Student: A tryptophan on one of the target's helices stands out at this site. The target is a putative peptidoglycan-binding domain-containing protein from Akkermansia, possibly just one domain of it: MSTIEQKRNMGRAIVNFEARRDKNGHLAVYRMPAGDGGGEYEVAGINNGYHPGKARQLRNLIEAGQYEQAEREAADYIVEYTASAGAWLAGMGAVPEFYLRDTCFNAGPGGAARVLQMAVGAAVDGKVGPKTLDALSRYFRQHGSRGLLDALHVARWDYMEEKASRPSKKQFWKGWQNRMNNALKVAATI

The starting design is a 63-residue minibinder: MSKDFKELLKKIQEMVKKGTPEYADKFGEYFNKFKELKKKGLLPEKYKNLNFTEFVKKVKEEL

This is the structural model for those sequences.
Amino acid sequence: MSTIEQKRNMGRAIVNFEARRDKNGHLAVYRMPAGDGGGEYEVAGINNGYHPGKARQLRNLIEAGQYEQAEREAADYIVEYTASAGAWLAGMGAVPEFYLRDTCFNAGPGGAARVLQMAVGAAVDGKVGPKTLDALSRYFRQHGSRGLLDALHVARWDYMEEKASRPSKKQFWKGWQNRMNNALKVAATI
Amino acid sequence: MSKDFKELLKKIQEMVKKGTPEYADKFGEYFNKFKELKKKGLLPEKYKNLNFTEFVKKVKEEL
């Protein structure tokens, strides 16, 4: 079971992947282009289209100059949002847990479920039930935390590559590759 | 064994010795080449049925 401090570190790492920062290194409100989907602005990847209450709280904190509190609130929210990924990997090490939480924030809980299922050879239906958890347990026993991390990375790569094969998504592929590689590097140091 | 596979194998061997940061920076290049060679039937017999994770692990064991 990951500790509260380990979870906070995971949240802070994801904030660092997502954050737009001003010249002083503080979290900034990023105004998204019209038609970008998911809202008008975001803070640390938390946009007001999908997360209207939290995005407004973070914006208010930044406008009031409460940058350290904005950092903590964004990180804590990301840990909460990715809680299902944490629960699925409970007891399997902080390293693969962080990687799947990042997948969950980047691709949603349904995407994280599918990536997990691909990684462990379960039926890929996006629903983490007893059959998926049994496959995960067997995979973890055979390959350990590092083996699970590597399998998640391969699966996420294939998952995101398939999404990028769609003409409307092709432009995001390089950025998605960079995110996955950066997540792997950070996971190895958690 | 093809020239392209020999080059990939050498790069994987060097990367395994250096560790995770180098592996992460080069992952896409090597994984894509591995998938390409597998699709073309250009992987040696001992690797042809392995996925990329198993391939890298086997290369590490063989060092």

How do they meet?

Tutor: Every structure and effect here is predicted, with no measurements behind it. That tryptophan is the target's Trp157. From the binder's second helix, Phe27 rests against it and the target's His153 and Val154, with Phe31 alongside. The binder's Thr20 hydrogen-bonds to the target's Arg146, and its Thr53 lies against Asp150. Each variant is built on the best design so far, the template, and compared with it.

Student: Is p.Ala24Leu predicted to disrupt the binder's association with the target?

Tutor: Yes, severely. The binder's Ala24 nestles against the target's Lys185, and its backbone hydrogen-bonds to Asn181. With leucine, no reliable placement emerges. A backbone this close to the target probably leaves little room for a larger side chain.

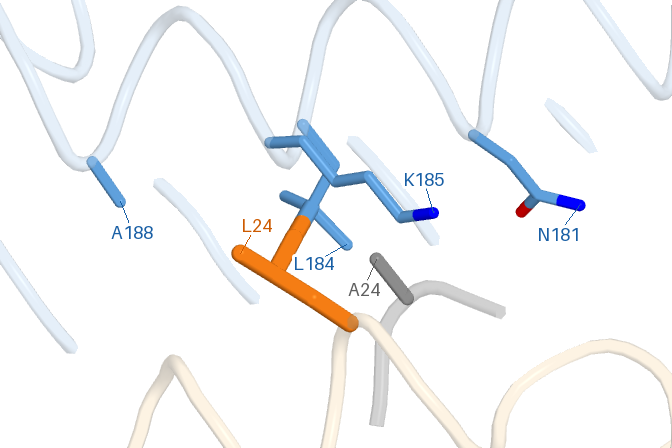
The p.Ala24Leu site near the target's Asn181, Leu184 and Lys185, with the old side chain gray, the new one orange and target residues blue. Each close-up shows one of several predicted models, with close polar atoms joined by dashes; the text counts only contacts that most of the models share.

Student: Statement: p.Tyr23Leu with p.Asp25Arg would impair predicted recognition of the target. True?

Tutor: True, greatly. In the template, the binder's Tyr23 leans on the target's Leu184, and its Asp25 forms a salt bridge with Lys185. Arginine would put like charges together, and leucine offers less surface than tyrosine. The variant's position is uncertain, and either substitution could be responsible.

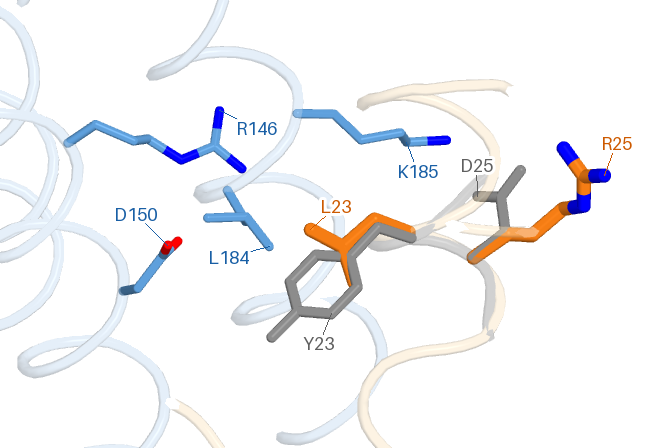
Substitutions p.Tyr23Leu and p.Asp25Arg laid onto the template's pose, near the target's Arg146, Asp150, Leu184 and Lys185.

Student: Is computed binding diminished in the p.Phe31Ile variant?

Tutor: Yes, diminished. The binder's Phe31, on helix 2, covers the target's Val154, Trp157 and Asp158, while the isoleucine variant has no dependable fit. Isoleucine is also hydrophobic, but presumably cannot reproduce the ring's broad, flat surface.

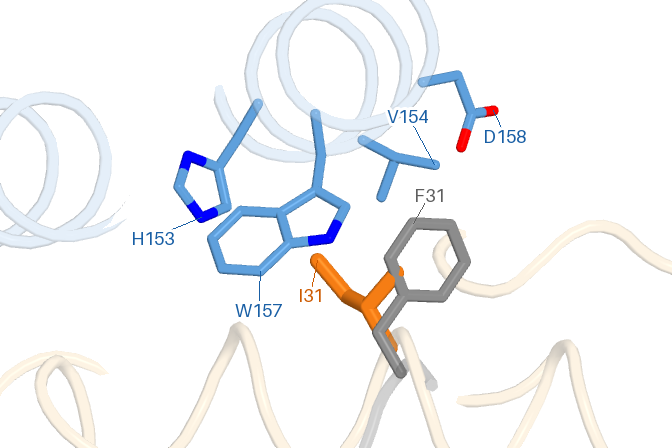
The p.Phe31Ile site beside the target's His153, Val154, Trp157 and Asp158.

Student: How does p.Lys35Arg fare against the target in the predictions?

Tutor: Far worse than the template. One helical turn on, the binder's Lys35 forms salt bridges with the target's Asp158 and Glu161. Arginine keeps the charge, yet the complex becomes uncertain. Its bulkier tip may fit poorly, but the contacts do not settle why.

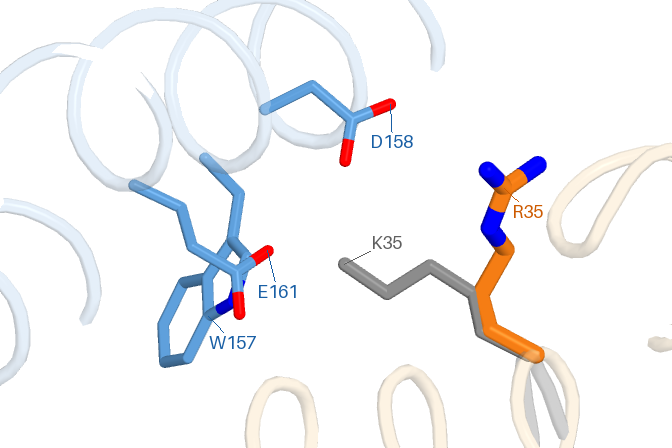
Substitution p.Lys35Arg laid onto the template's pose, near the target's Trp157, Asp158 and Glu161.

Student: For expected binding, is p.Ala24Val with p.Phe27Tyr an improvement or a regression?

Tutor: A large regression, with no trustworthy pose. Valine adds branching next to the target's Lys185, and tyrosine adds a hydroxyl where the binder's Phe27 meets His153, Val154 and Trp157. Crowding or a buried polar group could be costly, and this pair cannot distinguish them.

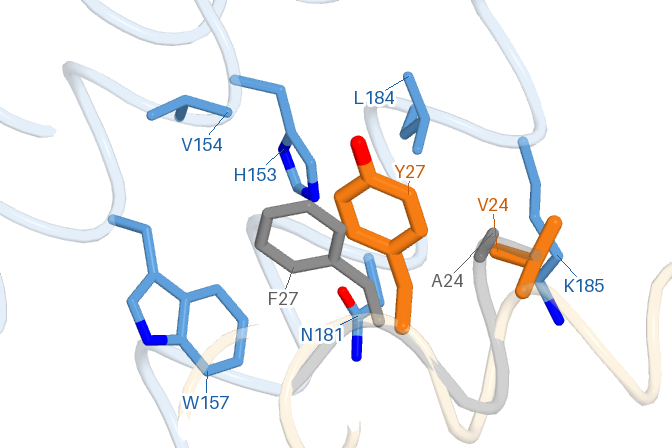
Substitutions p.Ala24Val and p.Phe27Tyr laid onto the template's pose, near the target's His153, Val154, Trp157 and Lys185.

Student: Does p.Ala24Ile disrupt the modelled association?

Tutor: Yes, badly. Alanine's close approach to the target's Asn181 and Lys185 gives way to an ill-defined arrangement. Isoleucine branches nearer the backbone than leucine does, and their shared result suggests that the difficulty is bulk.

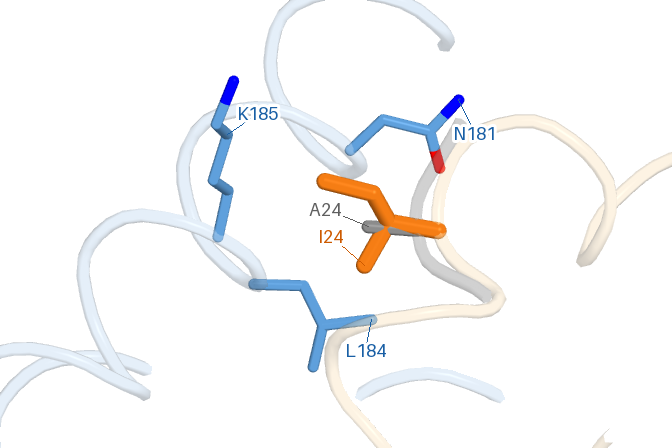
The p.Ala24Ile site beside the target's Asn181, Leu184 and Lys185.

Student: Suppose I say p.Ala24Thr with p.Phe31Leu would impair predicted recognition. True?

Tutor: True, by a wide margin. Threonine brings a branched, polar group toward the target's Lys185, while leucine removes the ring that lies against Val154, Trp157 and Asp158. No new contacts can be trusted, and the pair alone cannot apportion the loss.

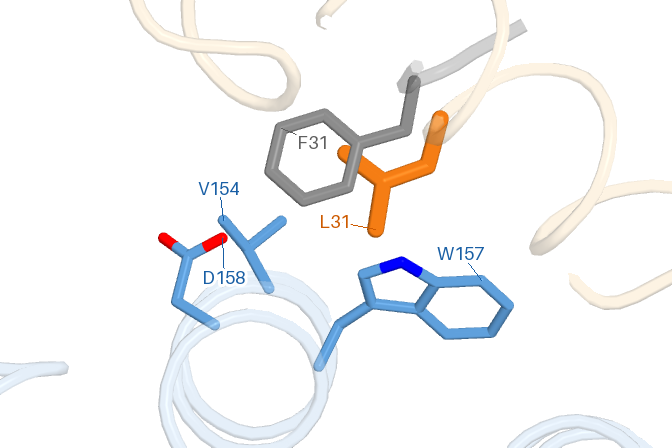
The p.Phe31Leu site in this variant, beside the target's Val154, Trp157 and Asp158.

Student: Is expected binding diminished by p.Tyr23His with p.Ala24Ser?

Tutor: Yes, sharply, and the binder's location is unresolved. Histidine offers the target's Leu184 a smaller, more polar ring, and serine adds a hydroxyl near Lys185. Serine is small, so bulk seems a thin explanation. Polarity at either position may matter, but neither substitution is isolated.

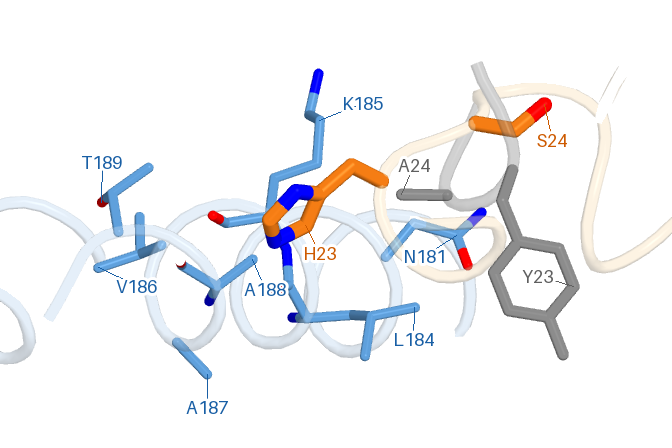
Substitutions p.Tyr23His and p.Ala24Ser laid onto the template's pose, near the target's Asn181, Leu184, Lys185 and Ala188.

Student: How does p.Pro21Gly with p.Ala24Leu compare with the template?

Tutor: It is predicted to fare far worse, without a settled pose. The binder's Pro21, early in helix 2, only grazes the target's Lys185. Glycine loosens a backbone, but apparently does not accommodate the leucine, which incurs a large loss even alone. Glycine's own effect remains unknown.

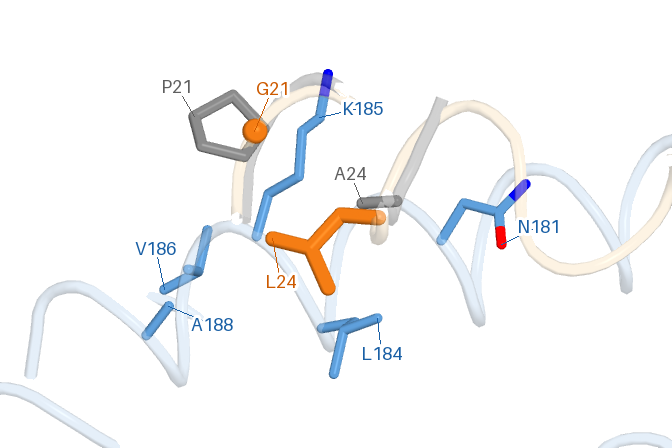
Substitutions p.Pro21Gly and p.Ala24Leu laid onto the template's pose, near the target's Asn181, Leu184, Lys185 and Ala188.

Student: Is p.Phe31Ala with p.Lys35Glu an improvement or a regression in computed binding?

Tutor: A steep regression, with no credible docking arrangement. Alanine removes the ring beside the target's Trp157, and glutamate puts a negative charge where lysine pairs with Asp158 and Glu161. Lost packing and repulsion are both plausible causes.

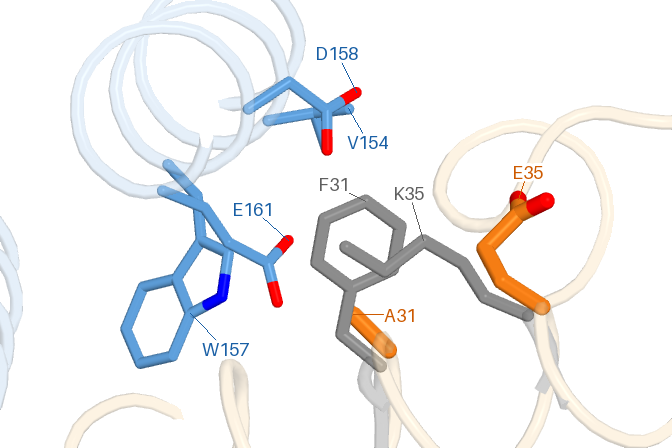
Substitutions p.Phe31Ala and p.Lys35Glu laid onto the template's pose, near the target's Val154, Trp157, Asp158 and Glu161.

Student: Does p.Phe31Leu alone disrupt the predicted association?

Tutor: Yes. Like isoleucine, leucine yields no dependable replacement for the ring's contacts with the target's Val154, Trp157 and Asp158, which suggests a preference for an aromatic shape. The loss is milder than when p.Ala24Thr accompanies it, so threonine probably carries its own cost.

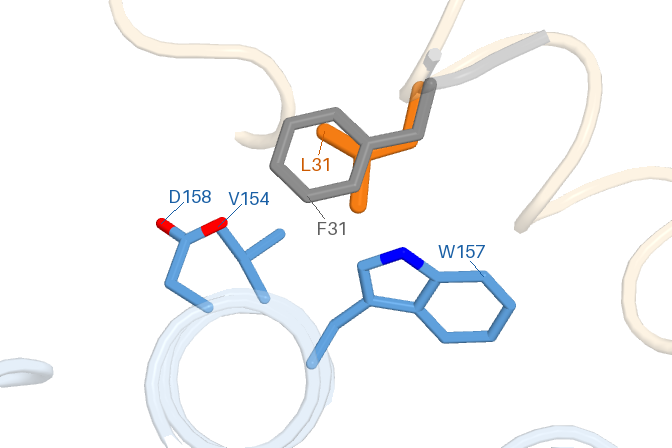
The p.Phe31Leu site beside the target's Val154, Trp157 and Asp158.

Student: Statement: p.Lys60Glu would impair modelled recognition. True?

Tutor: Not true; it would improve greatly, and this variant becomes the template. Neither lysine nor glutamate at this position in the binder's third helix keeps a steady hold on the target, so contacts do not explain the gain. The charge reversal might benefit the lysine-rich binder's own fold or its long-range electrostatics.

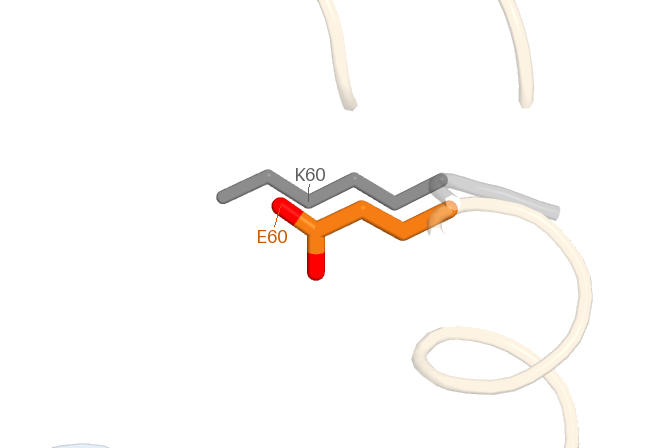
The p.Lys60Glu site, with no target residue close enough to be drawn.

Student: Is predicted binding diminished by p.Lys3Glu with p.Glu54Gln?

Tutor: No, it is greatly enhanced, and both pass into the template. These binder positions, in helices 1 and 3, lack lasting target contacts before and after, yet the pose shifts. The binder's Thr20 now lies against the target's Asp150, hydrogen-bonding through both side chain and backbone. It leaves Ala188, while the binder's Tyr23 leaves Leu184 and its Ala24 loses packing against Asn181. The new hydrogen bonds may account for the gain, but neither substitution can be credited alone.

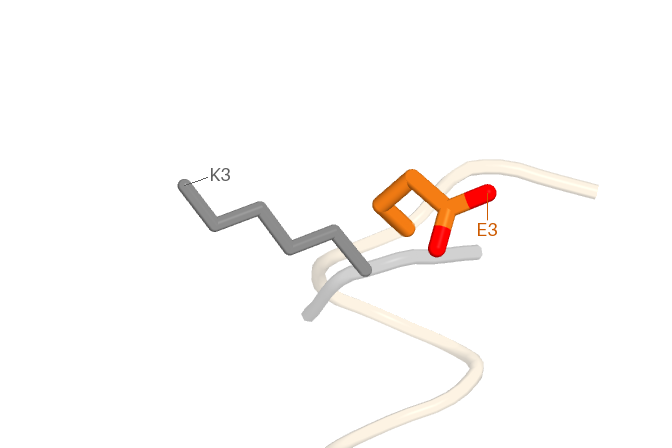
The p.Lys3Glu site, with no target residue close enough to be drawn.

Student: How does p.Thr53Trp fare in the predictions?

Tutor: Far worse. In the current template, the binder's Thr53, on helix 3, rests against the target's Ala155 and hydrogen-bonds to Asp158 and the backbone of Val154. Tryptophan instead hydrogen-bonds to Tyr139 and spreads across it, His143, Gly147, Asp150, Ala151 and Val154. The pose shifts, restoring the contacts just lost but separating the binder's Thr20 from Asp150. The extra surface apparently cannot repay the polar anchors given up.

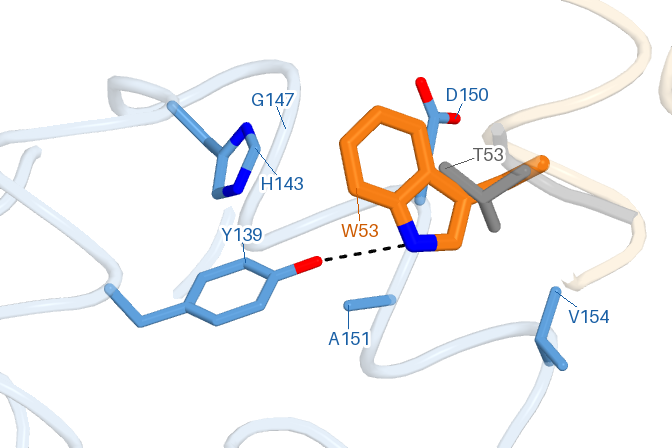
Substitution p.Thr53Trp with the old binder laid onto the new pose, near the target's Tyr139, His143, Asp150 and Val154.

Student: Is p.Lys33Gln with p.Glu60Gln an improvement or a regression in expected binding?

Tutor: An improvement, and both are kept. The binder's position 33, on helix 2, makes no persistent target contact with either residue. Its Glu60 hydrogen-bonds to the target's His143 in the current template, whereas Gln60 only brushes Tyr139 and His143. That bond seems dispensable, but the contacts neither explain the gain nor say which substitution supplies it.

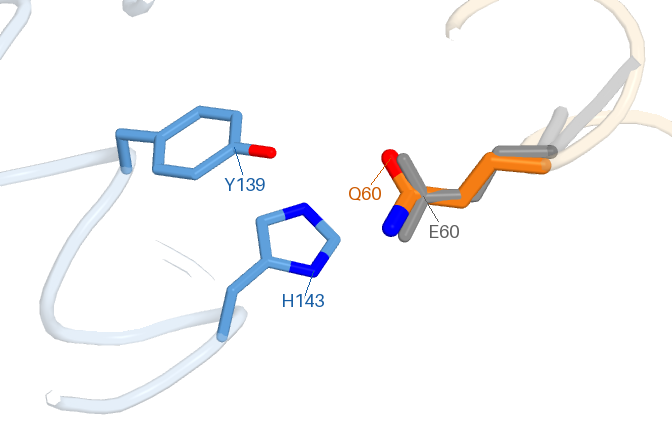
The p.Glu60Gln site beside the target's Tyr139 and His143.

Student: Which design is best overall?

Tutor: That one, carrying p.Lys3Glu, p.Lys33Gln, p.Glu54Gln and p.Lys60Gln. It is predicted to bind far better than the start, with a confidently modelled interface. Its sequence is: MSEDFKELLKKIQEMVKKGTPEYADKFGEYFNQFKELKKKGLLPEKYKNLNFTQFVKKVQEEL

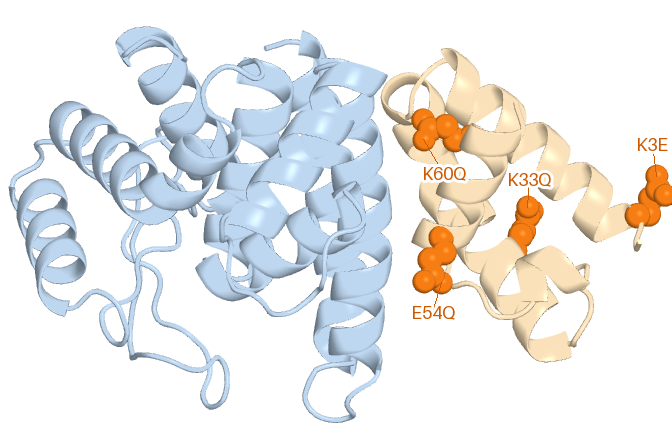
The whole final complex, with the target pale blue, the binder pale orange and side chains that differ from the start as orange spheres.

Student: What does this target want from a binder?

Tutor: The predictions favor phenylalanines at binder positions 27 and 31 against the target's Trp157 and its neighbors, though only position 31 is varied alone. They favor little alanine at 24, close to Asn181 and Lys185, flanked by Pro21 against the target's Leu184 and Ala188. Complementary charges complete that helix, with the binder's Asp25 facing Lys185 and its Lys35 facing Glu161. Small hydrogen-bonding side chains suit positions 20 and 53, where threonines engage the target's Asp150 and Asp158.

The predictions discourage bulk at 24, aliphatic replacements at 31, arginine at 35 and tryptophan at 53. They favor keeping these central residues while adjusting charge at the binder's periphery, where every improving variant replaces a lysine.